# Fitting an antibody to the cyclin-dependent kinases regulatory subunit

How can one binder satisfy a surface where aromatic and aliphatic side chains lie among charged loops? Covering nonpolar groups is generally favorable, but burying a charge is costly unless new partners replace its water. This site on the eukaryotic cyclin-dependent kinases regulatory subunit presents both tasks.

Target sequence: MAHKQIYYSDKYFDEYYEYRHVMLPRELSKQVPKTHLMSEEEWRRLGVQQSLGWVHYMIHEPEPHILLFRRPLPKDQQK

Starting antibody Fv: VH: QVQLQQSGPELVKPGASVKISCKASGYEFTLSSMSWVKQRPGEGPEWIGRINPLLGITSSTGKFKDKATLTADKSSNTAYIHLSSLTSEDSAVYFCARPFSSGGFAYWGQGTTLTVSS VL: DIQMTQSPASLSASVGEAVTITCRLSENVRNRLAWYQQKQGKSPQLLVYRAGNLAEGVPSRFSGSGSGTQFSLKINSLQPEDFGTYYCQHFYRGSSTFGGGTKLEIK

Modelled complex:
């Protein structure tokens, strides 16, 4: 049975970025563009709620209902 | 209910390697990172690092960067820590742990005792 | 690296007393601090998350407070099951560190 809410992963990190991914319910996933990465306005319109600076940086082809976000770490947190 | 089941105790010789597993159930494995924690007898816990199972992205403290390698297998809902070049300093209980939302580790494995002995 | 100092290292108290354990950090971690109780031979158990929120099933005699660089865990009216070791932990800037611990013993 498919979930009806947007689920947010915890944040995870590498040397330069912090990351988060979002799992969309099936109805919202049908509205995800297949031709481009979404702007902030576009993913907010889908109902994704998160702070500023998150970039939809890659389409997750195996599971397109999963949106992949990242943003640069502040320079004082970069390794 | 969230459960984290770790592999059994290990007795190994110095210089060897070991791989400890943590099988997760009761939640969507890729929505949460898995952390690993070391605790020597009589000491406090020590955070090793974390892995996100969706993409395999990891971070760890510098102390463990060359000692521990974290991996995850989405198909079996299992996270792993691989410890290499073992010395007596690596003898400890190793825990996997998963955060509750963003505020602390609410879910812990039962611990795996590693003994490195000549 | 964020340095953490947990105090006291050990504490003796009687059933029914109130105790306070503190955690000081070298940098501002906002509210990204948790408290744990650990019994001998067991995994740590989460008591408080995000400085002041009680984890599920934790008795109301436990409370957390503080922000930034100084945090406290208070236990009102100690019960026999409250004796053990307590740890703070931060989760700031993608890393985490535990405090050195406070052993709480029966007087």
């Amino acid at each position: 049975m498919a979930h009806k809410q947007i689920y947010y992963s915890d944040k995870y990190f590498d040397e330069y970025y912090e990351y988060r991914h979002v799992m969309l319910p099936r109805e919202l996933s049908k509205q995800v563009p297949k031709t481009h990465l979404m702007s902030e306005e576009e993913w907010r319109r889908l109902g994704v709620q998160q702070s500023l600076g998150w970039v939809h940086y890659m389409i997750h082809e195996p599971e397109p209902h999963i949106l992949l976000f990242r943003r640069p770490l502040p320079k004082d947190q970069q390794k | 209910q969230v459960q984290l089941q770790q592999s059994g105790p290990e007795l190994v010789k110095p210089g060897a390697s070991v791989k400890i597993s943590c099988k997760a159930s009761g939640y969507e494995f890729t929505l949460s990172s898995m952390s690993w924690v070391k605790q020597r007898p009589g000491e406090g816990p020590e955070w090793i690092g974390r892995i996100n199972p969706l993409l395999g992205i990891t971070s760890s403290t510098g102390k463990f960067k060359d000692k521990a390698t974290l991996t995850a297998d989405k198909s079996s809902n299992t996270a792993y820590i691989h410890l290499s070049s073992l010395t007596s300093e690596d003898s400890a209980v190793y825990f996997c742990a998963r955060p509750f939302s963003s505020g602390g580790f609410a879910y812990w494995g039962q611990g795996t005792t590693l003994t490195v002995s000549s | 690296d964020i340095q953490m100092t947990q105090s006291p290292a050990s504490l003796s108290a009687s059933v029914g007393e109130a105790v306070t354990i503190t955690c000081r950090l070298s940098e501002n971690v906002r509210n990204r601090l948790a408290w744990y109780q650990q019994k001998q031979g067991k995994s740590p158990q989460l008591l408080v998350y995000r400085a002041g929120n009680l984890a599920e099933g934790v008795p109301s005699r436990f409370s957390g407070s503080g922000s930034g660089t100084q945090f406290s865990l208070k236990i009102n009216s100690l019960q026999p099951e409250d004796f053990g070791t307590y740890y703070c932990q931060h989760f700031y800037r993608g890393s985490s560190t535990f405090g050195g611990g406070t052993k709480l013993e029966i007087k």

Every structure and outcome here comes from computation, not measurement. Numbering is sequential along each chain, and CDRs are the antibody's binding loops. Each trial modifies the template, meaning the best design so far.

## Trial 1

What happens with heavy-chain T30S, S33H, N52I and S59F?

Result: The variant is predicted to bind worse than the start. In the template, Thr30 and Ser33 hydrogen-bond to target His21 and Asp10, while Asn52 and Ser59 touch target Tyr12 and Phe13. No reliable pose emerges to show what changes.

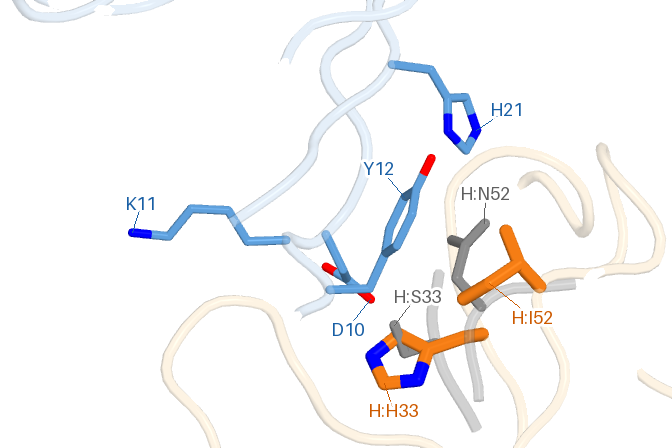
Heavy-chain S33H and N52I near target Asp10 and Tyr12, with old side chains gray, new ones orange and target residues blue. The close-ups each come from a single predicted structure, whose polar contacts are dashed; the text counts only contacts that most of the models share.

## Trial 2

How do heavy-chain S33K, L54V and T58I fare with light-chain G94S?

Result: They are expected to reduce affinity sharply. Ser33 loses its hydroxyl, and Leu54, which lies against target His21, His60 and Ile66, is shortened. Either could matter, but the new arrangement is uncertain.

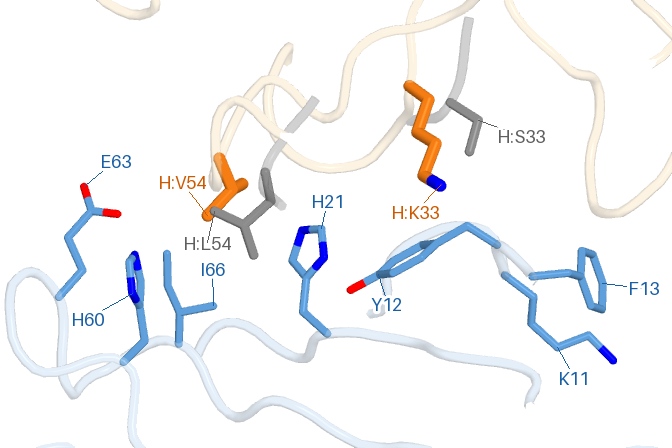
Heavy-chain L54V and S33K near target Tyr12, His21 and Ile66.

## Trial 3

What follows from heavy-chain N52V in CDR-H2 and F100K in CDR-H3?

Result: This design is predicted to bind far more tightly and becomes the template. Val52 keeps asparagine's contact with target Tyr12, while Lys100, replacing a phenylalanine with no steady partner, only grazes target Asp10.

The pose shifts: Asp10 trades its bonds to heavy-chain Ser33 for a hydrogen bond with Ser32 and a salt bridge with Arg98, and heavy-chain Arg50 bonds to the target's Phe13 backbone. Better charge pairing may explain the gain, though neither substitution can be credited alone.

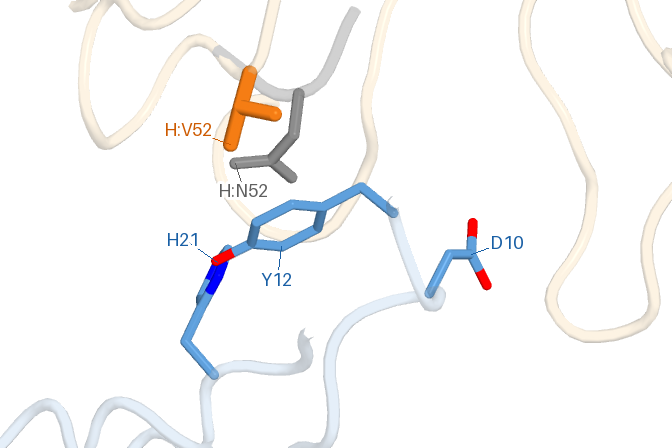
Heavy-chain N52V near target Asp10, Tyr12 and His21.

## Trial 4

What if CDR-H1 takes heavy-chain T30P and L31H?

Result: The variant scores far below the template, with no dependable pose. Thr30 and Leu31 normally make backbone hydrogen bonds to target His21 and Asp10, and proline's constrained ring might distort that stretch.

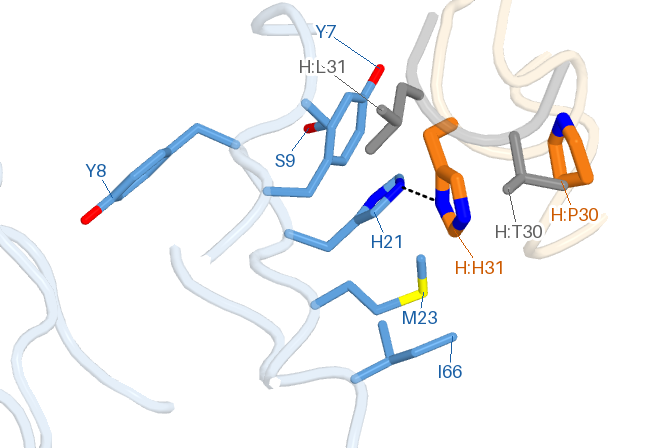
Heavy-chain L31H and T30P near target Tyr7, His21 and Met23.

## Trial 5

How does that loop respond to heavy-chain T30H and L31G?

Result: The design is predicted to bind far more weakly. Both backbone bonds survive and His30 reaches target Met23, but Gly31 gives up leucine's packing against target Tyr7, Ser9 and Met23. Backbone bonding alone seems insufficient.

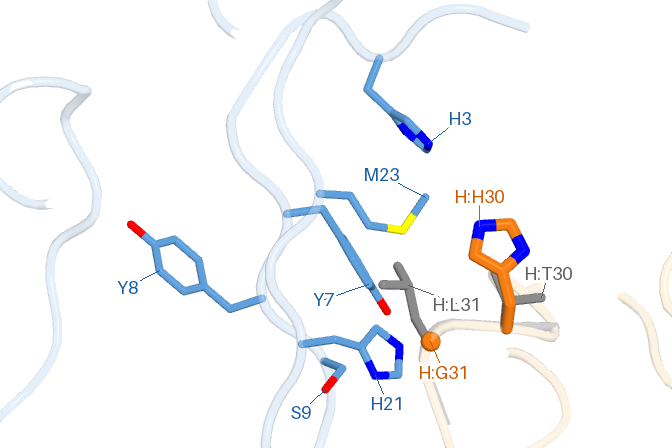
Heavy-chain L31G and T30H near target Tyr7, Ser9 and Met23.

## Trial 6

What comes of heavy-chain L31T and R50V with light-chain R32W and R93N?

Result: A large reduction in affinity is expected. Valine cannot reproduce arginine's side-chain hydrogen bonding, so the link to target Phe13 is a plausible casualty, but the complex is too uncertain to tell.

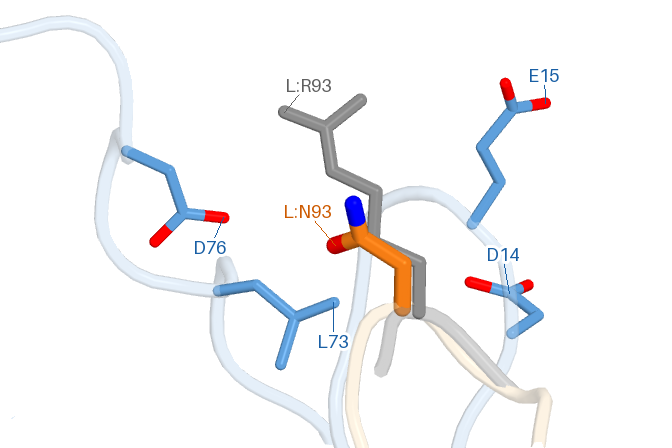
Light-chain R93N, overlaid on the template's pose, near target Glu15 and Leu73.

## Trial 7

Where does heavy-chain L31H lead alongside light-chain R30I, R32M and R93K?

Result: The combination scores far below the template. Ile30 adds target Asp76 and Gln77, Met32 keeps Phe13, and Lys93 gains a backbone bond to Glu15. His31, however, loses target Ser9. A polar ring may suit that patch poorly, although the contacts hardly explain so large a drop.

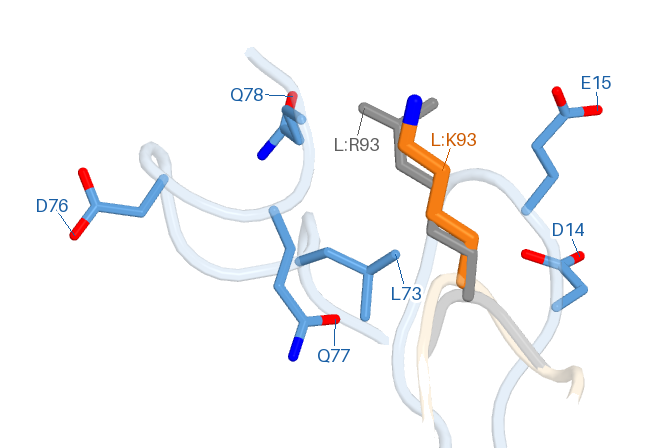
Light-chain R93K near target Glu15, Leu73 and Gln78.

## Trial 8

What do heavy-chain L31Y and L54S do?

Result: The variant is predicted to bind much worse and cannot be placed reliably. Tyrosine may crowd position 31, while serine offers little of the nonpolar surface that Leu54 sets against target His21 and Ile66.

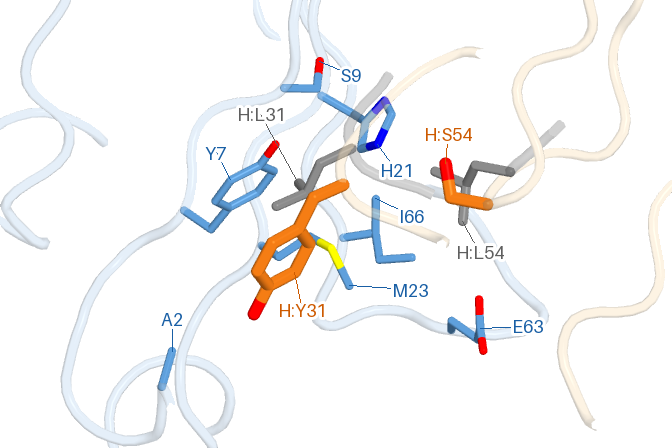
Heavy-chain L31Y and L54S near target Tyr7, Met23 and Ile66.

## Trial 9

How about heavy-chain T30K, S32Y and R50G with light-chain Y92S?

Result: These are expected to reduce affinity greatly. In a shifted pose, Lys30 pairs with target Glu63 and Tyr32 meets Tyr7, while position 92 stays unengaged. Hydrogen bonds from heavy-chain positions 31 and 32 to target Asp10 vanish, as does Arg50's to Phe13, probably outweighing the gains.

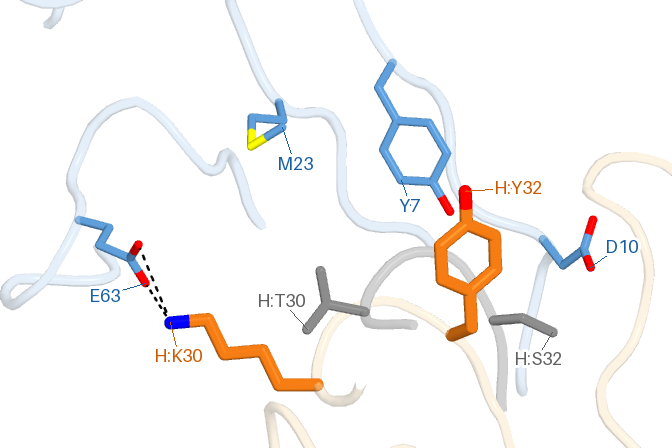
Heavy-chain T30K and S32Y near target Tyr7, Asp10 and Glu63.

## Trial 10

What is the effect of heavy-chain V52I, L54E and L55Y with light-chain R32N?

Result: The design scores far below the template and lacks a trustworthy pose. The two leucines had covered target His21, Ile66 and Leu68, a largely nonpolar patch where burying glutamate could be costly.

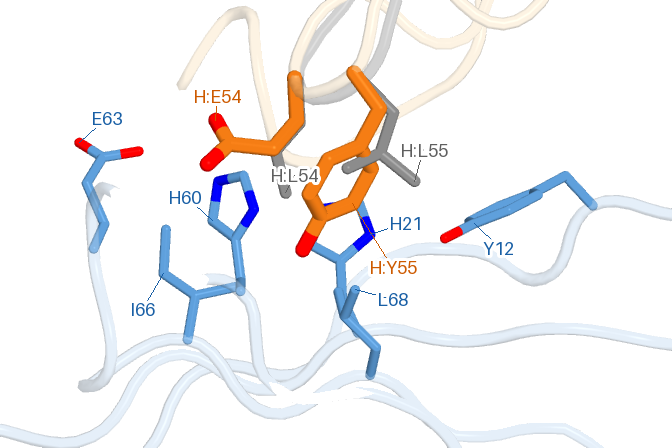
Heavy-chain L55Y and L54E, overlaid on the template's pose, near target Ile66 and Leu68.

## Trial 11

What happens when heavy-chain T30I, V52F and S101D join light-chain R30Y?

Result: Much weaker binding is predicted. Ile30 keeps its backbone bond and Phe52 adds target Lys11, but Tyr30 only brushes Lys75. Asp101 loses serine's bond to target Asp10, perhaps through charge repulsion, and heavy-chain contacts with target Met23, Phe13 and Leu68 also disappear.

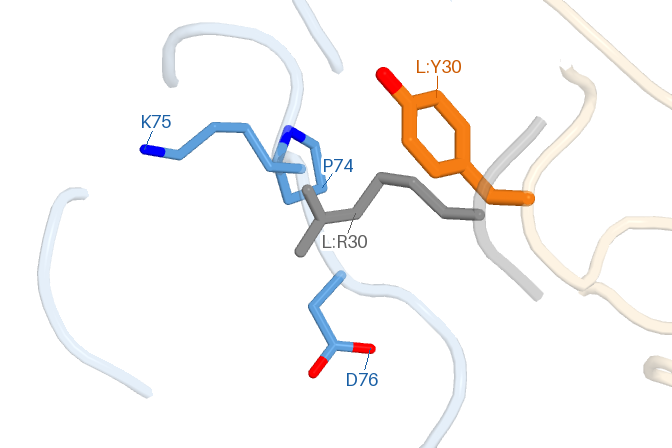
Light-chain R30Y near target Pro74, Lys75 and Asp76.

## Trial 12

How do heavy-chain S32G and light-chain R93K compare with the template?

Result: The pair scores below it. Lys93 moves from target Glu15 and Leu73 to Gln77 and Gln78. Gly32 drops the bond to target Asp10, and heavy-chain Thr30 and Leu31 lose their backbone bonds, suggesting a loosened loop.

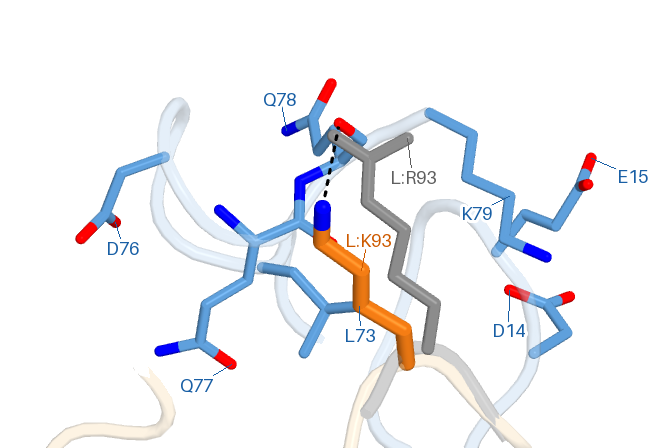
Light-chain R93K near target Glu15, Gln77 and Gln78.

## Trial 13

What about heavy-chain S32R with light-chain R93S?

Result: This variant is predicted to bind far worse. Ser93 bonds to the target's Gln77 backbone. Arg32 merely rests against target Asp10, which regains heavy-chain Ser33 but loses its Arg98 salt bridge. A nearby positive charge does not guarantee an ion pair.

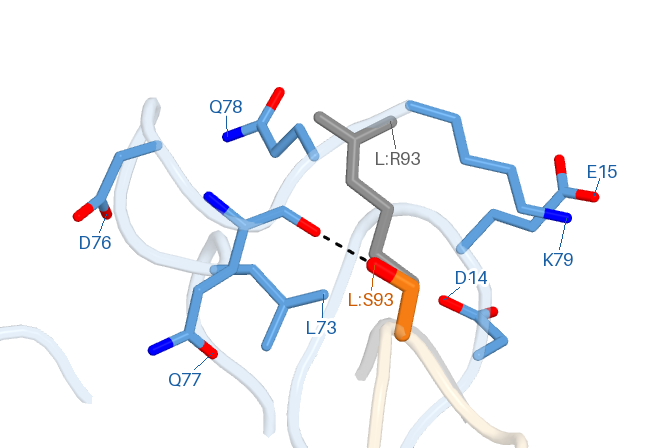
Light-chain R93S near target Glu15, Leu73 and Gln77.

## Trial 14

What follows from heavy-chain E28I and P99R with light-chain R30Y and R32W?

Result: The set is expected to enhance affinity and becomes the template. Ile28 meets target Tyr7, where glutamate had no steady contact, and Arg99 lies against Phe13, where proline only grazed Asp10. In CDR-L1, Tyr30 and Trp32 exchange the arginines' contacts with target Pro74 and Phe13 for Asp76, with Trp32 donating a hydrogen bond and also touching Gln77.

Salt bridges form from light-chain Arg50 to target Asp76 and from heavy-chain Lys74 to target Glu63. Broader coverage of the target's tail plausibly helps, but Tyr30 and Trp32 each appeared in an earlier losing set, so context matters.

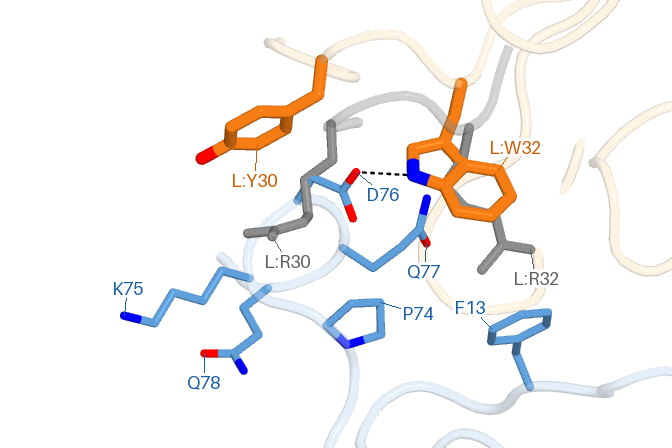
Light-chain R32W and R30Y near target Phe13, Asp76 and Gln77.

## Trial 15

What do light-chain Y92F and G94T change in CDR-L3?

Result: The variant scores about level with the template, which is retained. Phe92 loses a hydrogen bond to target Gln78 but lies along Gln77 to Lys79, and Thr94 settles against Phe13 and Asp14. Contacts lost by light-chain Phe91 may offset these gains.

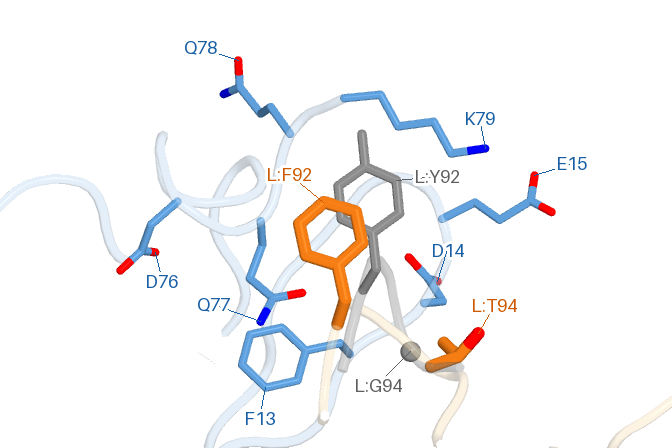
Light-chain Y92F and G94T near target Phe13, Asp14 and Gln78.

## Trial 16

How do heavy-chain L55K and S101V fare with light-chain R50K and G94F?

Result: They are expected to reduce affinity substantially. Lys55 leaves target Leu68 to bond with Tyr57, and Phe94 touches Asp14 and Glu15. That apparently cannot repay losing Ser101's bond to the target's Lys11 backbone and Arg50's salt bridge to Asp76.

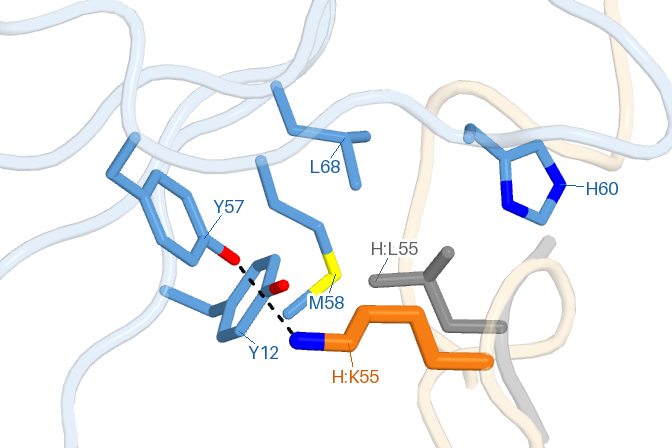
Heavy-chain L55K near target Tyr57 and Leu68.

## Trial 17

What if CDR-H2 takes heavy-chain V52T and L54Y?

Result: The design is predicted to bind far more weakly. Thr52 keeps target Tyr12, and Tyr54 adds His60 and a hydrogen bond to Glu63. Light-chain Phe91 loses target Phe13 and Gln77, but that was tolerated in trial 15, so the contacts leave this drop unexplained.

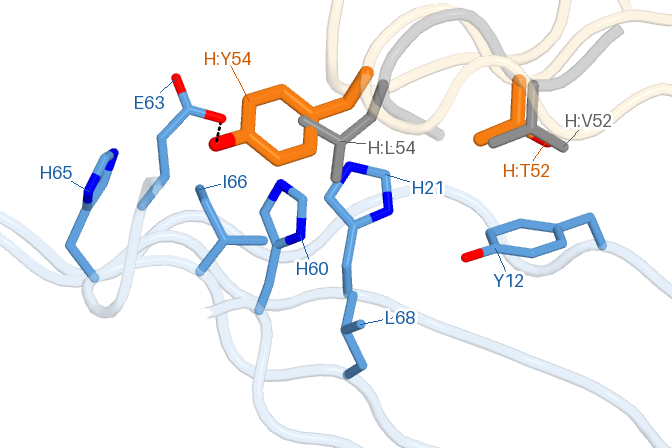
Heavy-chain L54Y and V52T near target Tyr12, His60 and Glu63.

## Trial 18

What comes of heavy-chain L31F and L55F?

Result: The variant scores far below the template. Both rings keep the leucines' partners, with Phe31 adding target Tyr8 and His21, and Phe55 adding Met58 and His60. Light-chain Phe91 again loses its packing. The extra bulk may disturb the overall fit, though the contacts do not establish this.

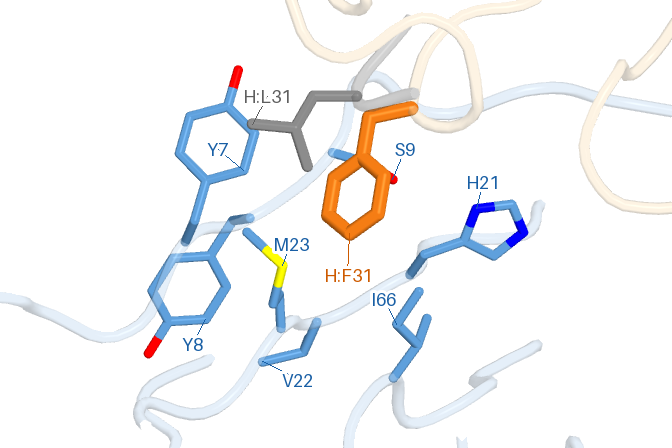
Heavy-chain L31F near target Tyr7, Tyr8, His21 and Met23.

## What this target wants

The best design comes from trial 14 and is predicted to bind far better than the start, with a confidently modelled interface. It carries heavy-chain E28I, N52V, P99R and F100K, plus light-chain R30Y and R32W.

Final sequence: VH: QVQLQQSGPELVKPGASVKISCKASGYIFTLSSMSWVKQRPGEGPEWIGRIVPLLGITSSTGKFKDKATLTADKSSNTAYIHLSSLTSEDSAVYFCARRKSSGGFAYWGQGTTLTVSS VL: DIQMTQSPASLSASVGEAVTITCRLSENVYNWLAWYQQKQGKSPQLLVYRAGNLAEGVPSRFSGSGSGTQFSLKINSLQPEDFGTYYCQHFYRGSSTFGGGTKLEIK

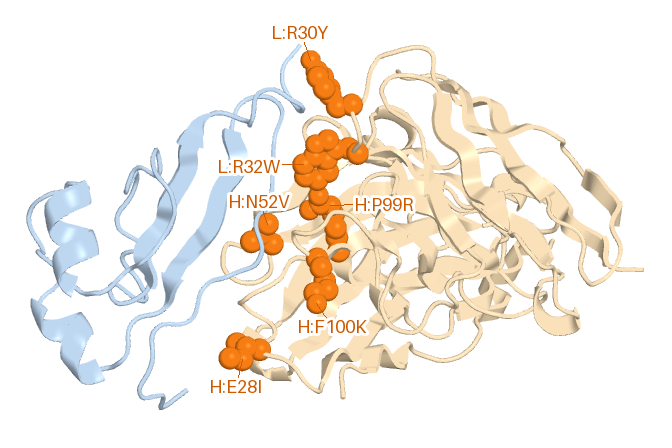
The final complex, with the target pale blue, the binder pale orange and side chains changed from the start as orange spheres.

The predictions favor aliphatic heavy-chain residues over the target's nonpolar surface: Ile28 on Tyr7, Leu31 on Tyr7 and Met23, Val52 on Tyr12, Leu54 on His21 and Ile66, and Leu55 on Leu68. Every variant replacing one of these leucines scores far lower, although each carries other substitutions too.

They also favor well-placed partners for the acids. Target Asp10 takes the heavy-chain Leu31 backbone, the small polar Ser32 and the positive Arg98. Target Asp76 takes light-chain Arg50 and the aromatic Tyr30 and Trp32. Heavy-chain Arg50 and Ser101 add hydrogen bonds to the target's backbone.

The predictions argue against shrinking, enlarging or charging the three leucines, putting glycine or proline into CDR-H1, and placing an acid near target Asp10. They tend to reward new contacts when this core stays in place.